# Fitting a minibinder to the sheet of an SMI1/KNR4 family protein

The surface covered by the binder was mostly β-sheet, bordered by loops and a stretch of helix, with aromatic and aliphatic side chains lying among acidic ones. It belonged to an SMI1/KNR4 family protein from Eubacteriales.

Target sequence: MHIEKSGKVKLPHQYRNWEVEICGDSDDTGGFYLIIFHDKEQLLYWDTTEAGILQQIINDDFEIEWFA

Starting minibinder, 94 residues: MLFYNVIPRDPPPGARARVVVDGDRRTITFTVPAPGDPDRLEWVTLDVEANDADVEADIEAIAAALRAKGLDPRDFYVVVRDPDGRLTVYPAAR

Modelled complex:
């Protein structure tokens, strides 16, 4: 499993500074996972494309600070 | 600690999952297509006891919880995230 991209949540405030990672899943679903996690909680999104995932989290009011 | 998320094997657009860990207890939520309306997603919640030392046993507990909700484990994957941050995808049915 390969991490494509990582960052942290800027907004919304309730998830501020939670870690974010995007991973490809070429072996099973053929899509991408985006996980948002902190301590004992993890959210997972799935879509066929990275752009689709980014749109999903924008629709949920997330703003992410992506690391270089 | 291990994180277990559940997703359909053929995920619909907008499929989502969440897990919250409380000691050995896992509250696992995820979306499935609603019965009789494939355009609508609904949330399912599983409450599972997990022993992070034996992933196969934990996945079997998840499979049992799926069956208790009237779902077929053959239709689902379990996405496991380990302490090193690695994701591994397992079928929920063995």
């Amino acid at each position: 499993m390969h991490i494509e991209k990582s960052g942290k949540v800027k907004l919304p405030h309730q998830y501020r500074n939670w870690e974010v990672e995007i991973c490809g899943d070429s072996d099973d679903t053929g899509g991408f996972y985006l996980i948002i996690f902190h301590d004992k909680e993890q959210l997972l999104y799935w879509d066929t494309t990275e752009a689709g995932i980014l749109q999903q989290i924008i629709n949920d009011d997330f703003e992410i600070e992506w690391f270089a | 600690m291990l994180f277990y998320n559940v997703i359909p094997r053929d995920p619909p657009p907008g499929a989502r999952a969440r897990v919250v860990v409380d000691g050995d207890r896992r509250t696992i939520t995820f979306t499935v297509p609603a019965p009789g309306d494939p355009d609508r997603l609904e949330w399912v919640t599983l409450d599972v006891e997990a022993n992070d030392a034996d992933v196969e046993a934990d996945i079997e507990a998840i499979a049992a919880a799926l069956r208790a909700k009237g779902l077929d484990p053959r239709d689902f994957y379990v996405v496991v995230r380990d302490p090193d941050g690695r994701l591994t995808v397992y079928p929920a049915a063995r």

Nothing was measured in the laboratory; all structures and binding effects were computed predictions.

The binder's second strand paired backbone to backbone with the target between Lys40 and Trp46, while its first, fifth and sixth strands laid side chains on the neighbouring surface. Each round made replacements in the template, meaning the best design up to that point, and was judged against it.

## The first strand and its following loop

Round 1 put lysine in place of Arg9. In a word, the prediction was better. Both side chains only grazed target Thr29 from this binder loop, and both are positively charged, so the contacts did not explain the gain. Lys9 entered the template.

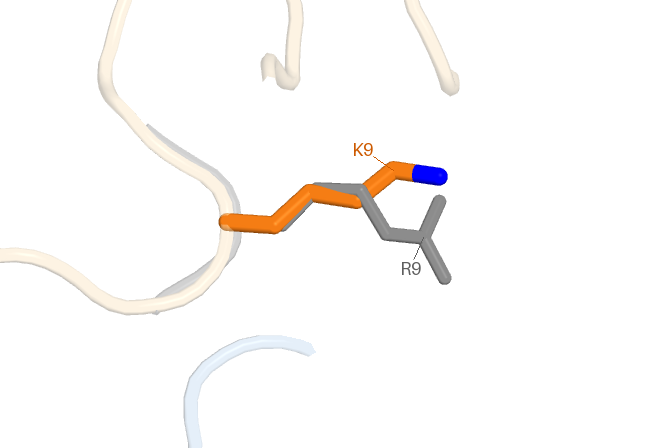
Lysine (orange) in place of Arg9 (gray), with target residues, blue in other close-ups, too distant to be drawn. The close-ups each come from a single predicted structure, whose polar contacts are dashed; the text follows the consensus of the predictions, so the two can differ.

Round 2 put valine in place of Phe3, and the modelled interaction with the target was weakened. From the first strand, phenylalanine had rested against target Lys40 and Gln42. Valine reached only Gln42, and binder Arg81 also lost its packing there. The small branched side chain was probably too short to span the patch, and Phe3 stayed.

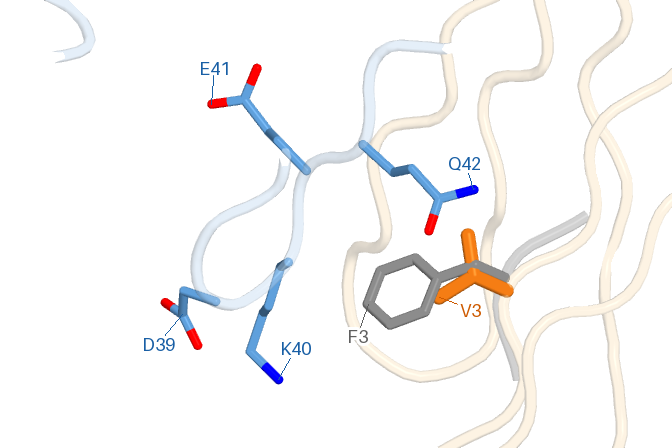
Valine in place of Phe3, beside target Asp39, Lys40, Glu41 and Gln42.

## The fifth strand and the amino terminus

Round 3 put alanine in place of Tyr77, and predicted affinity was compromised. This fifth-strand tyrosine had lain against Asp28 and Thr29 in a target loop. Alanine made no lasting contact, and binder Val89 parted from target Asp28 as well. The ring apparently covered the loop as a methyl group could not, and it was kept.

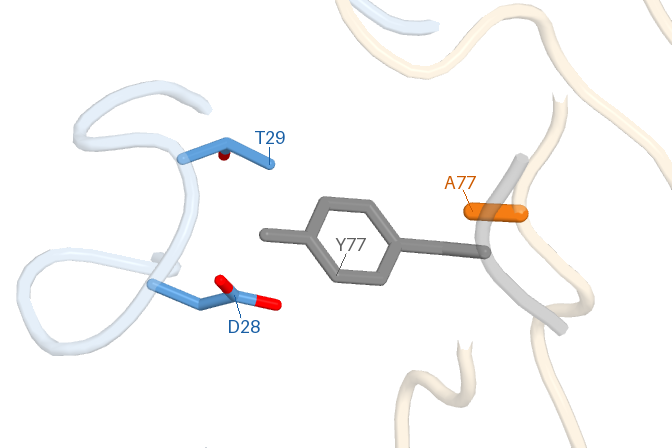
Alanine in place of Tyr77, near target Asp28 and Thr29.

Round 4 combined glutamine in place of binder Met1, lysine in place of Val32 and isoleucine in place of Val79. Binding was expected to improve. At the amino terminus, Gln1 formed a hydrogen bond to target Lys40, which methionine had simply leaned on. Ile79 met target Tyr33 and Leu44 as valine had, with an extra carbon that may have filled this hydrophobic spot better. Position 32, on the third strand, had no persistent target contact before or after. No single replacement could be credited, and all three were carried forward.

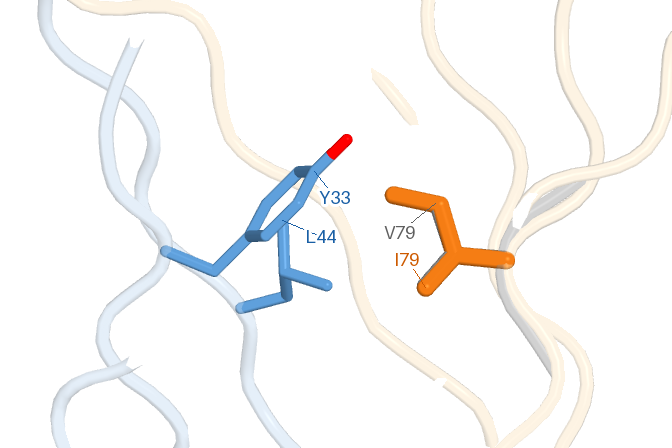
Isoleucine in place of Val79, with target Tyr33 and Leu44.

Round 5 put arginine in place of Tyr77. The computed verdict, in a word, was worse. Arginine formed a salt bridge with target Asp28, but tyrosine's packing against Asp28 and Thr29 was gone, and binder Val89 again left Asp28. Together with the alanine result, this suggested that covering the loop mattered more than matching its charge. Tyr77 remained.

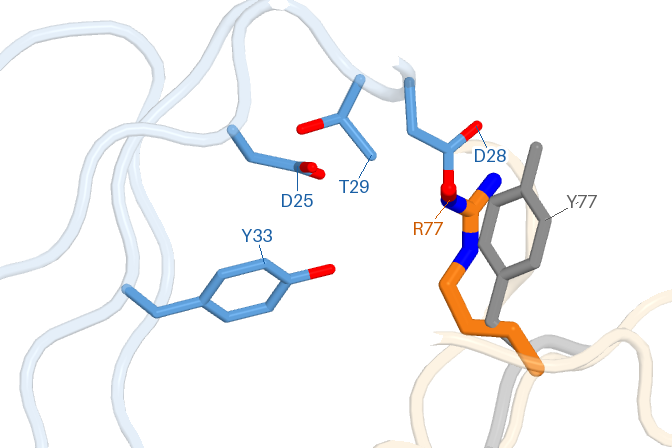
Arginine in place of Tyr77, among target Asp25, Asp28, Thr29 and Tyr33.

## The paired strands and their flanks

Round 6 put threonine in place of Phe3, tyrosine in place of Val19 and methionine in place of Val89. The predicted interaction was greatly weakened. Thr3 offered a hydrogen bond to target Gln42 instead of the ring's packing across Lys40 and Gln42. Tyr19, on the second strand, kept the backbone bond to Gln42 but lost valine's packing on it. Met89, on the sixth, added target Met1 to the existing contacts with Asp28 and Tyr33.

Elsewhere, binder Ile79 lost target Leu44, and binder Arg81 lost target Gln42. Removing Phe3 plausibly contributed, given round 2, but the effects could not be separated. None of these replacements was kept.

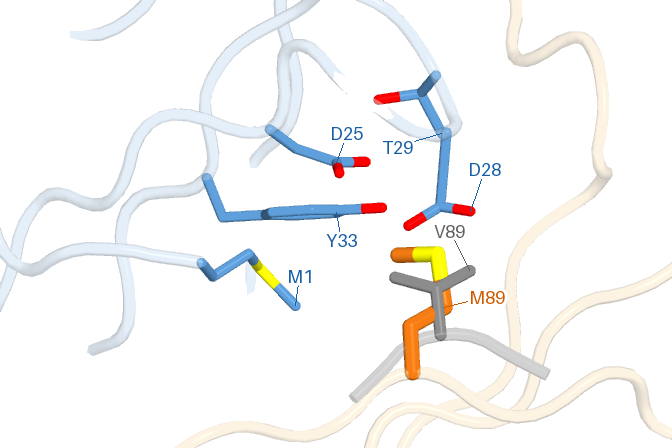
Methionine in place of Val89, with target Met1, Asp25, Asp28, Thr29 and Tyr33.

Round 7 put asparagine in place of Ala17, and computed affinity was severely compromised. Asparagine retained this second-strand position's backbone bond and packing with target Leu44, and even added a hydrogen bond to that residue's backbone. Binder Ile7 shifted from target Tyr33 to Trp46, and binder Arg81 gained target Ile35. These contacts did not account for so large a loss, though confining a polar amide beside a leucine may have been costly. Ala17 stayed.

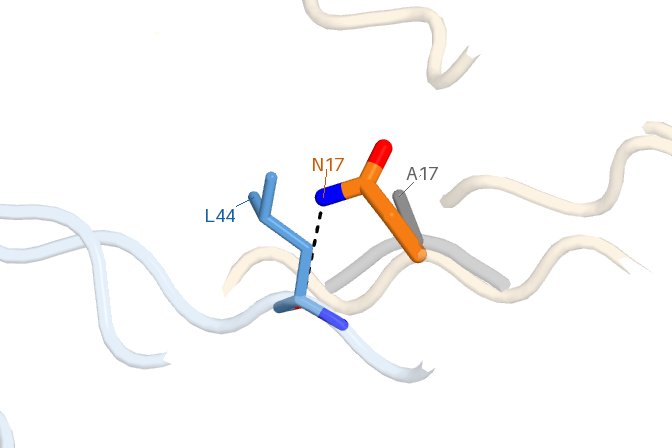
Asparagine in place of Ala17, next to target Leu44.

Round 8 put lysine in place of Pro11, and binding was predicted to deteriorate. Proline, in the loop before the second strand, had touched target Thr29 and Trp46; lysine kept only Trp46. Binder Val89 picked up Thr29, but binder Ala15 lost its backbone bond to Trp46, and binder Tyr77 and Leu87 lost target Asp28 and Ile35, respectively. Proline's rigidity may have held the start of the strand in position, and the template kept it.

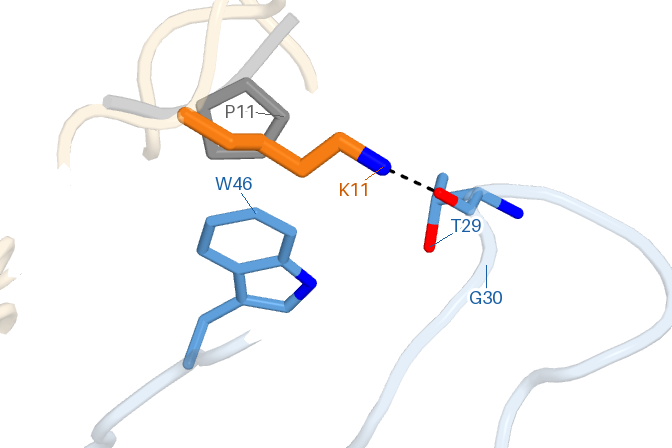
Lysine in place of Pro11, near target Thr29, Gly30 and Trp46.

Round 9 put phenylalanine in place of Asn5. One word summed up the prediction: better. From the first strand, asparagine had hydrogen-bonded to target Gln42 and touched Leu44, whereas the ring lay against both. Binder Arg81 gained its own hydrogen bond to Gln42 and packing with target Ile35. Binder Ile7, Val19 and Tyr77 lost packing with target Tyr33, Gln42 and Asp28, respectively. Burying more nonpolar surface while Gln42 still had a polar partner probably outweighed those losses. Phe5 joined the template.

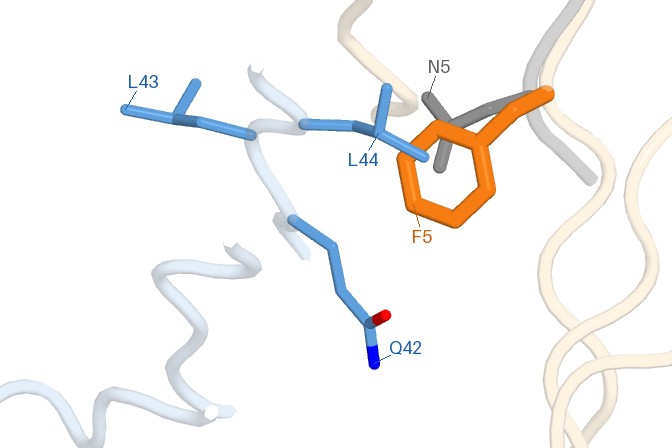
Phenylalanine in place of Asn5, beside target Gln42, Leu43 and Leu44.

Round 10 put asparagine in place of Phe5, serine in place of Ala17 and proline in place of Val21. In this variant, the modelled interaction was weakened. Asn5 resumed its earlier contacts, and Ser17 kept the backbone bond to target Leu44 without packing against it. Proline, which has no backbone amide hydrogen, lost valine's backbone bond and packing with target Lys40.

Binder Gln1 and Phe3 also let go of Lys40, and gains elsewhere, including Phe3 on target Asp39, evidently did not compensate. Any of the replacements could have contributed, and all were discarded.

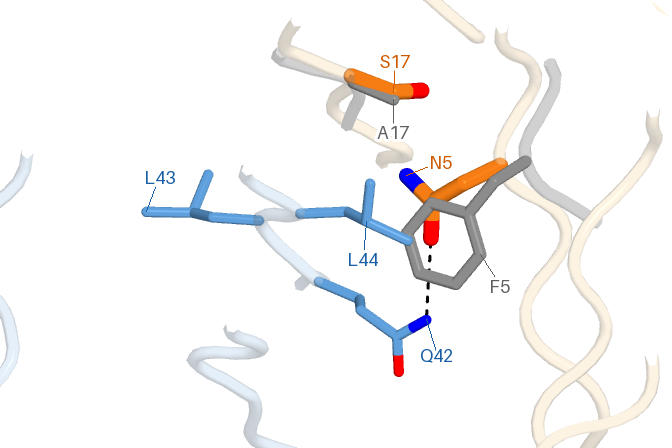
Asparagine in place of Phe5 and serine in place of Ala17, with target Gln42, Leu43 and Leu44.

Round 11 put alanine in place of Arg16, and predicted affinity was essentially unaltered. Alanine still met target Tyr45 from the second strand but gave up the salt bridge to Asp60 on the target's helix. Binder Pro11 and Ala17 also lost packing with target Thr29 and Leu44, respectively. The bridge apparently added little, as is common when water competes for the charges. The template retained Arg16.

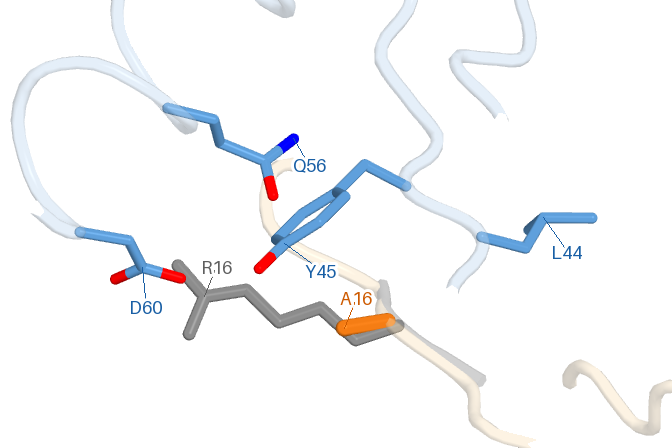
Alanine in place of Arg16, with target Leu44, Tyr45, Gln56 and Asp60.

Round 12 put threonine in place of Val19, and binding was expected to persist about unchanged. Threonine kept the backbone bond to target Gln42 and added packing against it, while binder Phe3 lost a contact it had in the template with target Glu41. Valine and threonine are similarly sized, β-branched and comfortable in strands, which may explain the tolerance. Val19 stayed.

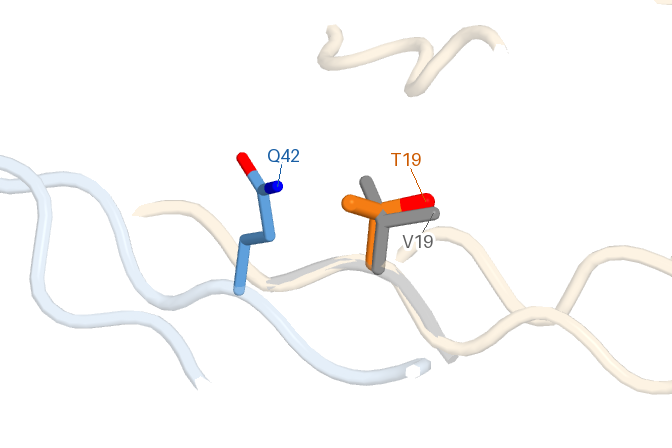
Threonine in place of Val19, next to target Gln42.

## The face of the sheet and the periphery

Round 13 put arginine in place of Tyr77, alanine in place of Arg81 and aspartate in place of Leu87. In short, the prediction was far worse. On the fifth strand, Arg81 had formed a salt bridge with target Glu21, hydrogen-bonded to Gln42 and lain across Ile35, Phe37 and Gln42; alanine scarcely reached Gln42. On the sixth, Leu87 had covered target Met1, Cys23 and Tyr33, whereas aspartate only hydrogen-bonded to Tyr33. Arg77 traded target Thr29 for packing against Asp28 and a bond to its backbone.

Uncovering the hydrophobic face and bringing a carboxylate to an acidic target were both plausible costs, although neither was tested alone. The template was unchanged.

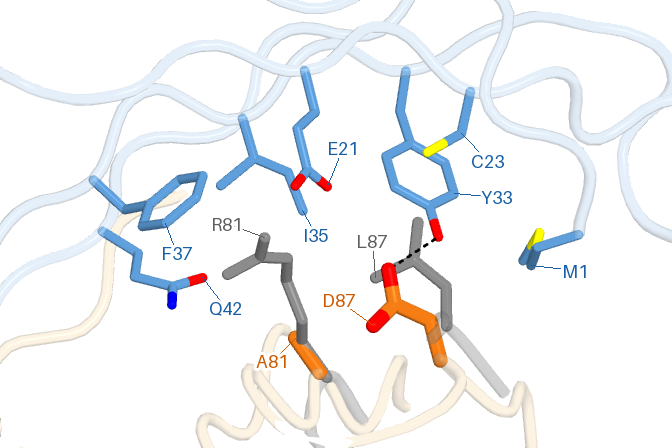
Aspartate in place of Leu87 and alanine in place of Arg81, with target Met1, Glu21, Cys23, Tyr33, Ile35, Phe37 and Gln42.

Round 14 put aspartate in place of Asn51, and the computed interaction was roughly preserved. Neither residue held a contact with the target from this binder loop, which probably explained why the new charge mattered little. Binder Ile7 regained target Tyr33 without evident benefit, and Asn51 remained.

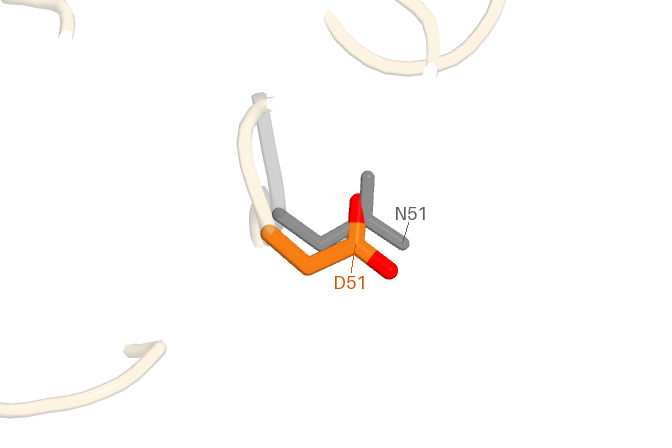
Aspartate in place of Asn51, with no target residue near enough to be drawn.

Round 15 put leucine in place of Phe3, and predicted affinity was badly compromised. The ring had spanned target Lys40, Glu41 and Gln42, but leucine met only Gln42. Binder Gln1 also lost its hydrogen bond to Lys40, although binder Leu87 gained target Ile35. As with valine, hydrophobicity alone seemed insufficient: a broad, flat ring probably fitted better along the stems of these polar side chains. Phe3 was kept.

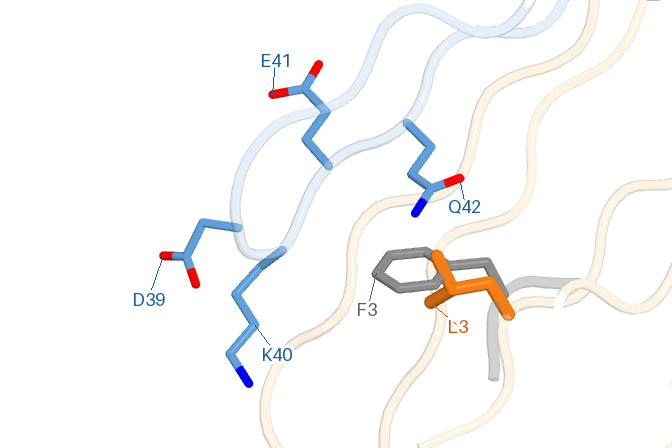
Leucine in place of Phe3, beside target Asp39, Lys40, Glu41 and Gln42.

Round 16 put tyrosine in place of Pro11, and binding was expected to deteriorate. Proline's packing with target Thr29 and Trp46 dwindled to a glancing touch on Trp46, and binder Gly14 and Ala15 lost their backbone bonds to that tryptophan. Lysine had disturbed the same pairing, which supported the idea that proline set the loop's shape. Pro11 stayed.

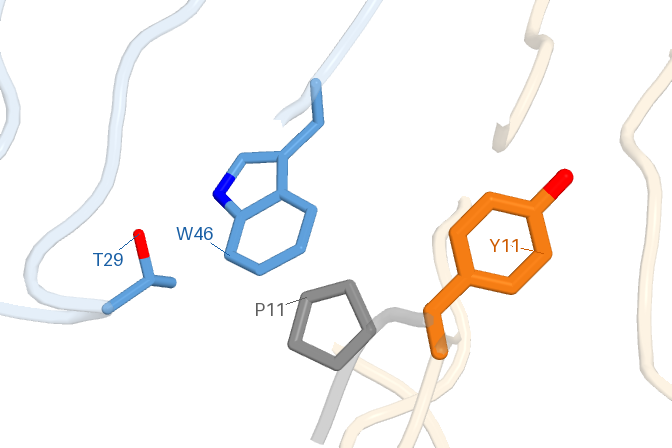
Tyrosine in place of Pro11, near target Thr29 and Trp46.

Round 17 put tyrosine in place of Gly85. In a word, the predicted effect was neutral. Glycine, on the sixth strand, had only brushed target Glu21, while tyrosine settled against Phe37. Binder Leu87 gained target Ile35, but binder Phe3 and Arg81 lost packing with target Glu41 and Gln42, respectively. Gains and losses may have roughly cancelled, and Gly85 remained.

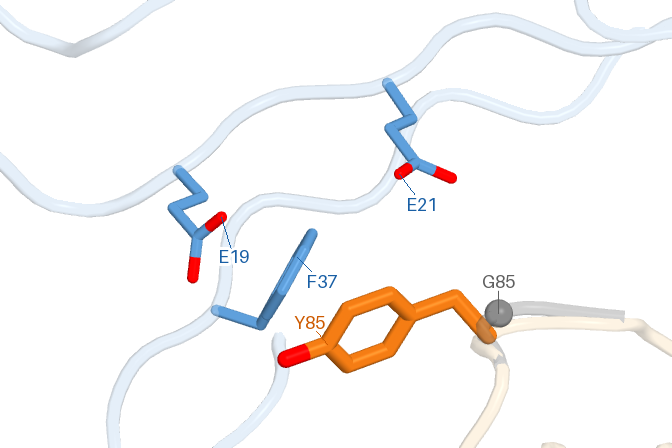
Tyrosine in place of Gly85, with target Glu19, Glu21 and Phe37.

## The whole interface

The best design was the template from round 9, carrying Gln1, Phe5, Lys9, Lys32 and Ile79. It was predicted to bind far better than the start, and its interface was modelled with confidence.

Final sequence: QLFYFVIPKDPPPGARARVVVDGDRRTITFTKPAPGDPDRLEWVTLDVEANDADVEADIEAIAAALRAKGLDPRDFYVIVRDPDGRLTVYPAAR

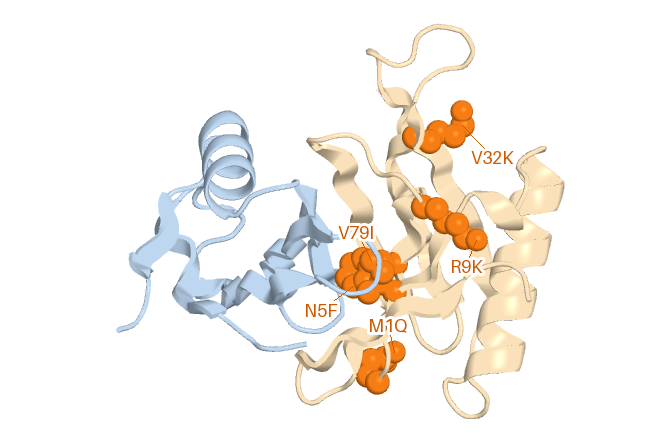
The final complex, with the target pale blue, the binder pale orange and side chains that differ from the start as orange spheres.

The predictions favored a binder strand paired along target Lys40 to Trp46, with rigid Pro11 leading into it and small, nonpolar Ala17 against target Leu44. They favored phenylalanine at binder positions 3 and 5, over target Lys40 to Leu44, and tyrosine at 77 against the target's Thr29 loop. Evidence from combined replacements, which was less certain, supported Gln1 and Val21 at target Lys40, aliphatic Ile79 and Leu87 at target Tyr33, and the long, charged Arg81 reaching target Glu21. Lysine was preferred at binder position 9 for no clear reason, while positions 16, 19, 51 and 85 tolerated the replacements tried.

The predictions disfavored removing the binder's rings at 3 or 77, replacing Pro11, or putting asparagine at 17. On this surface, a new hydrogen bond or salt bridge generally did not make up for lost packing.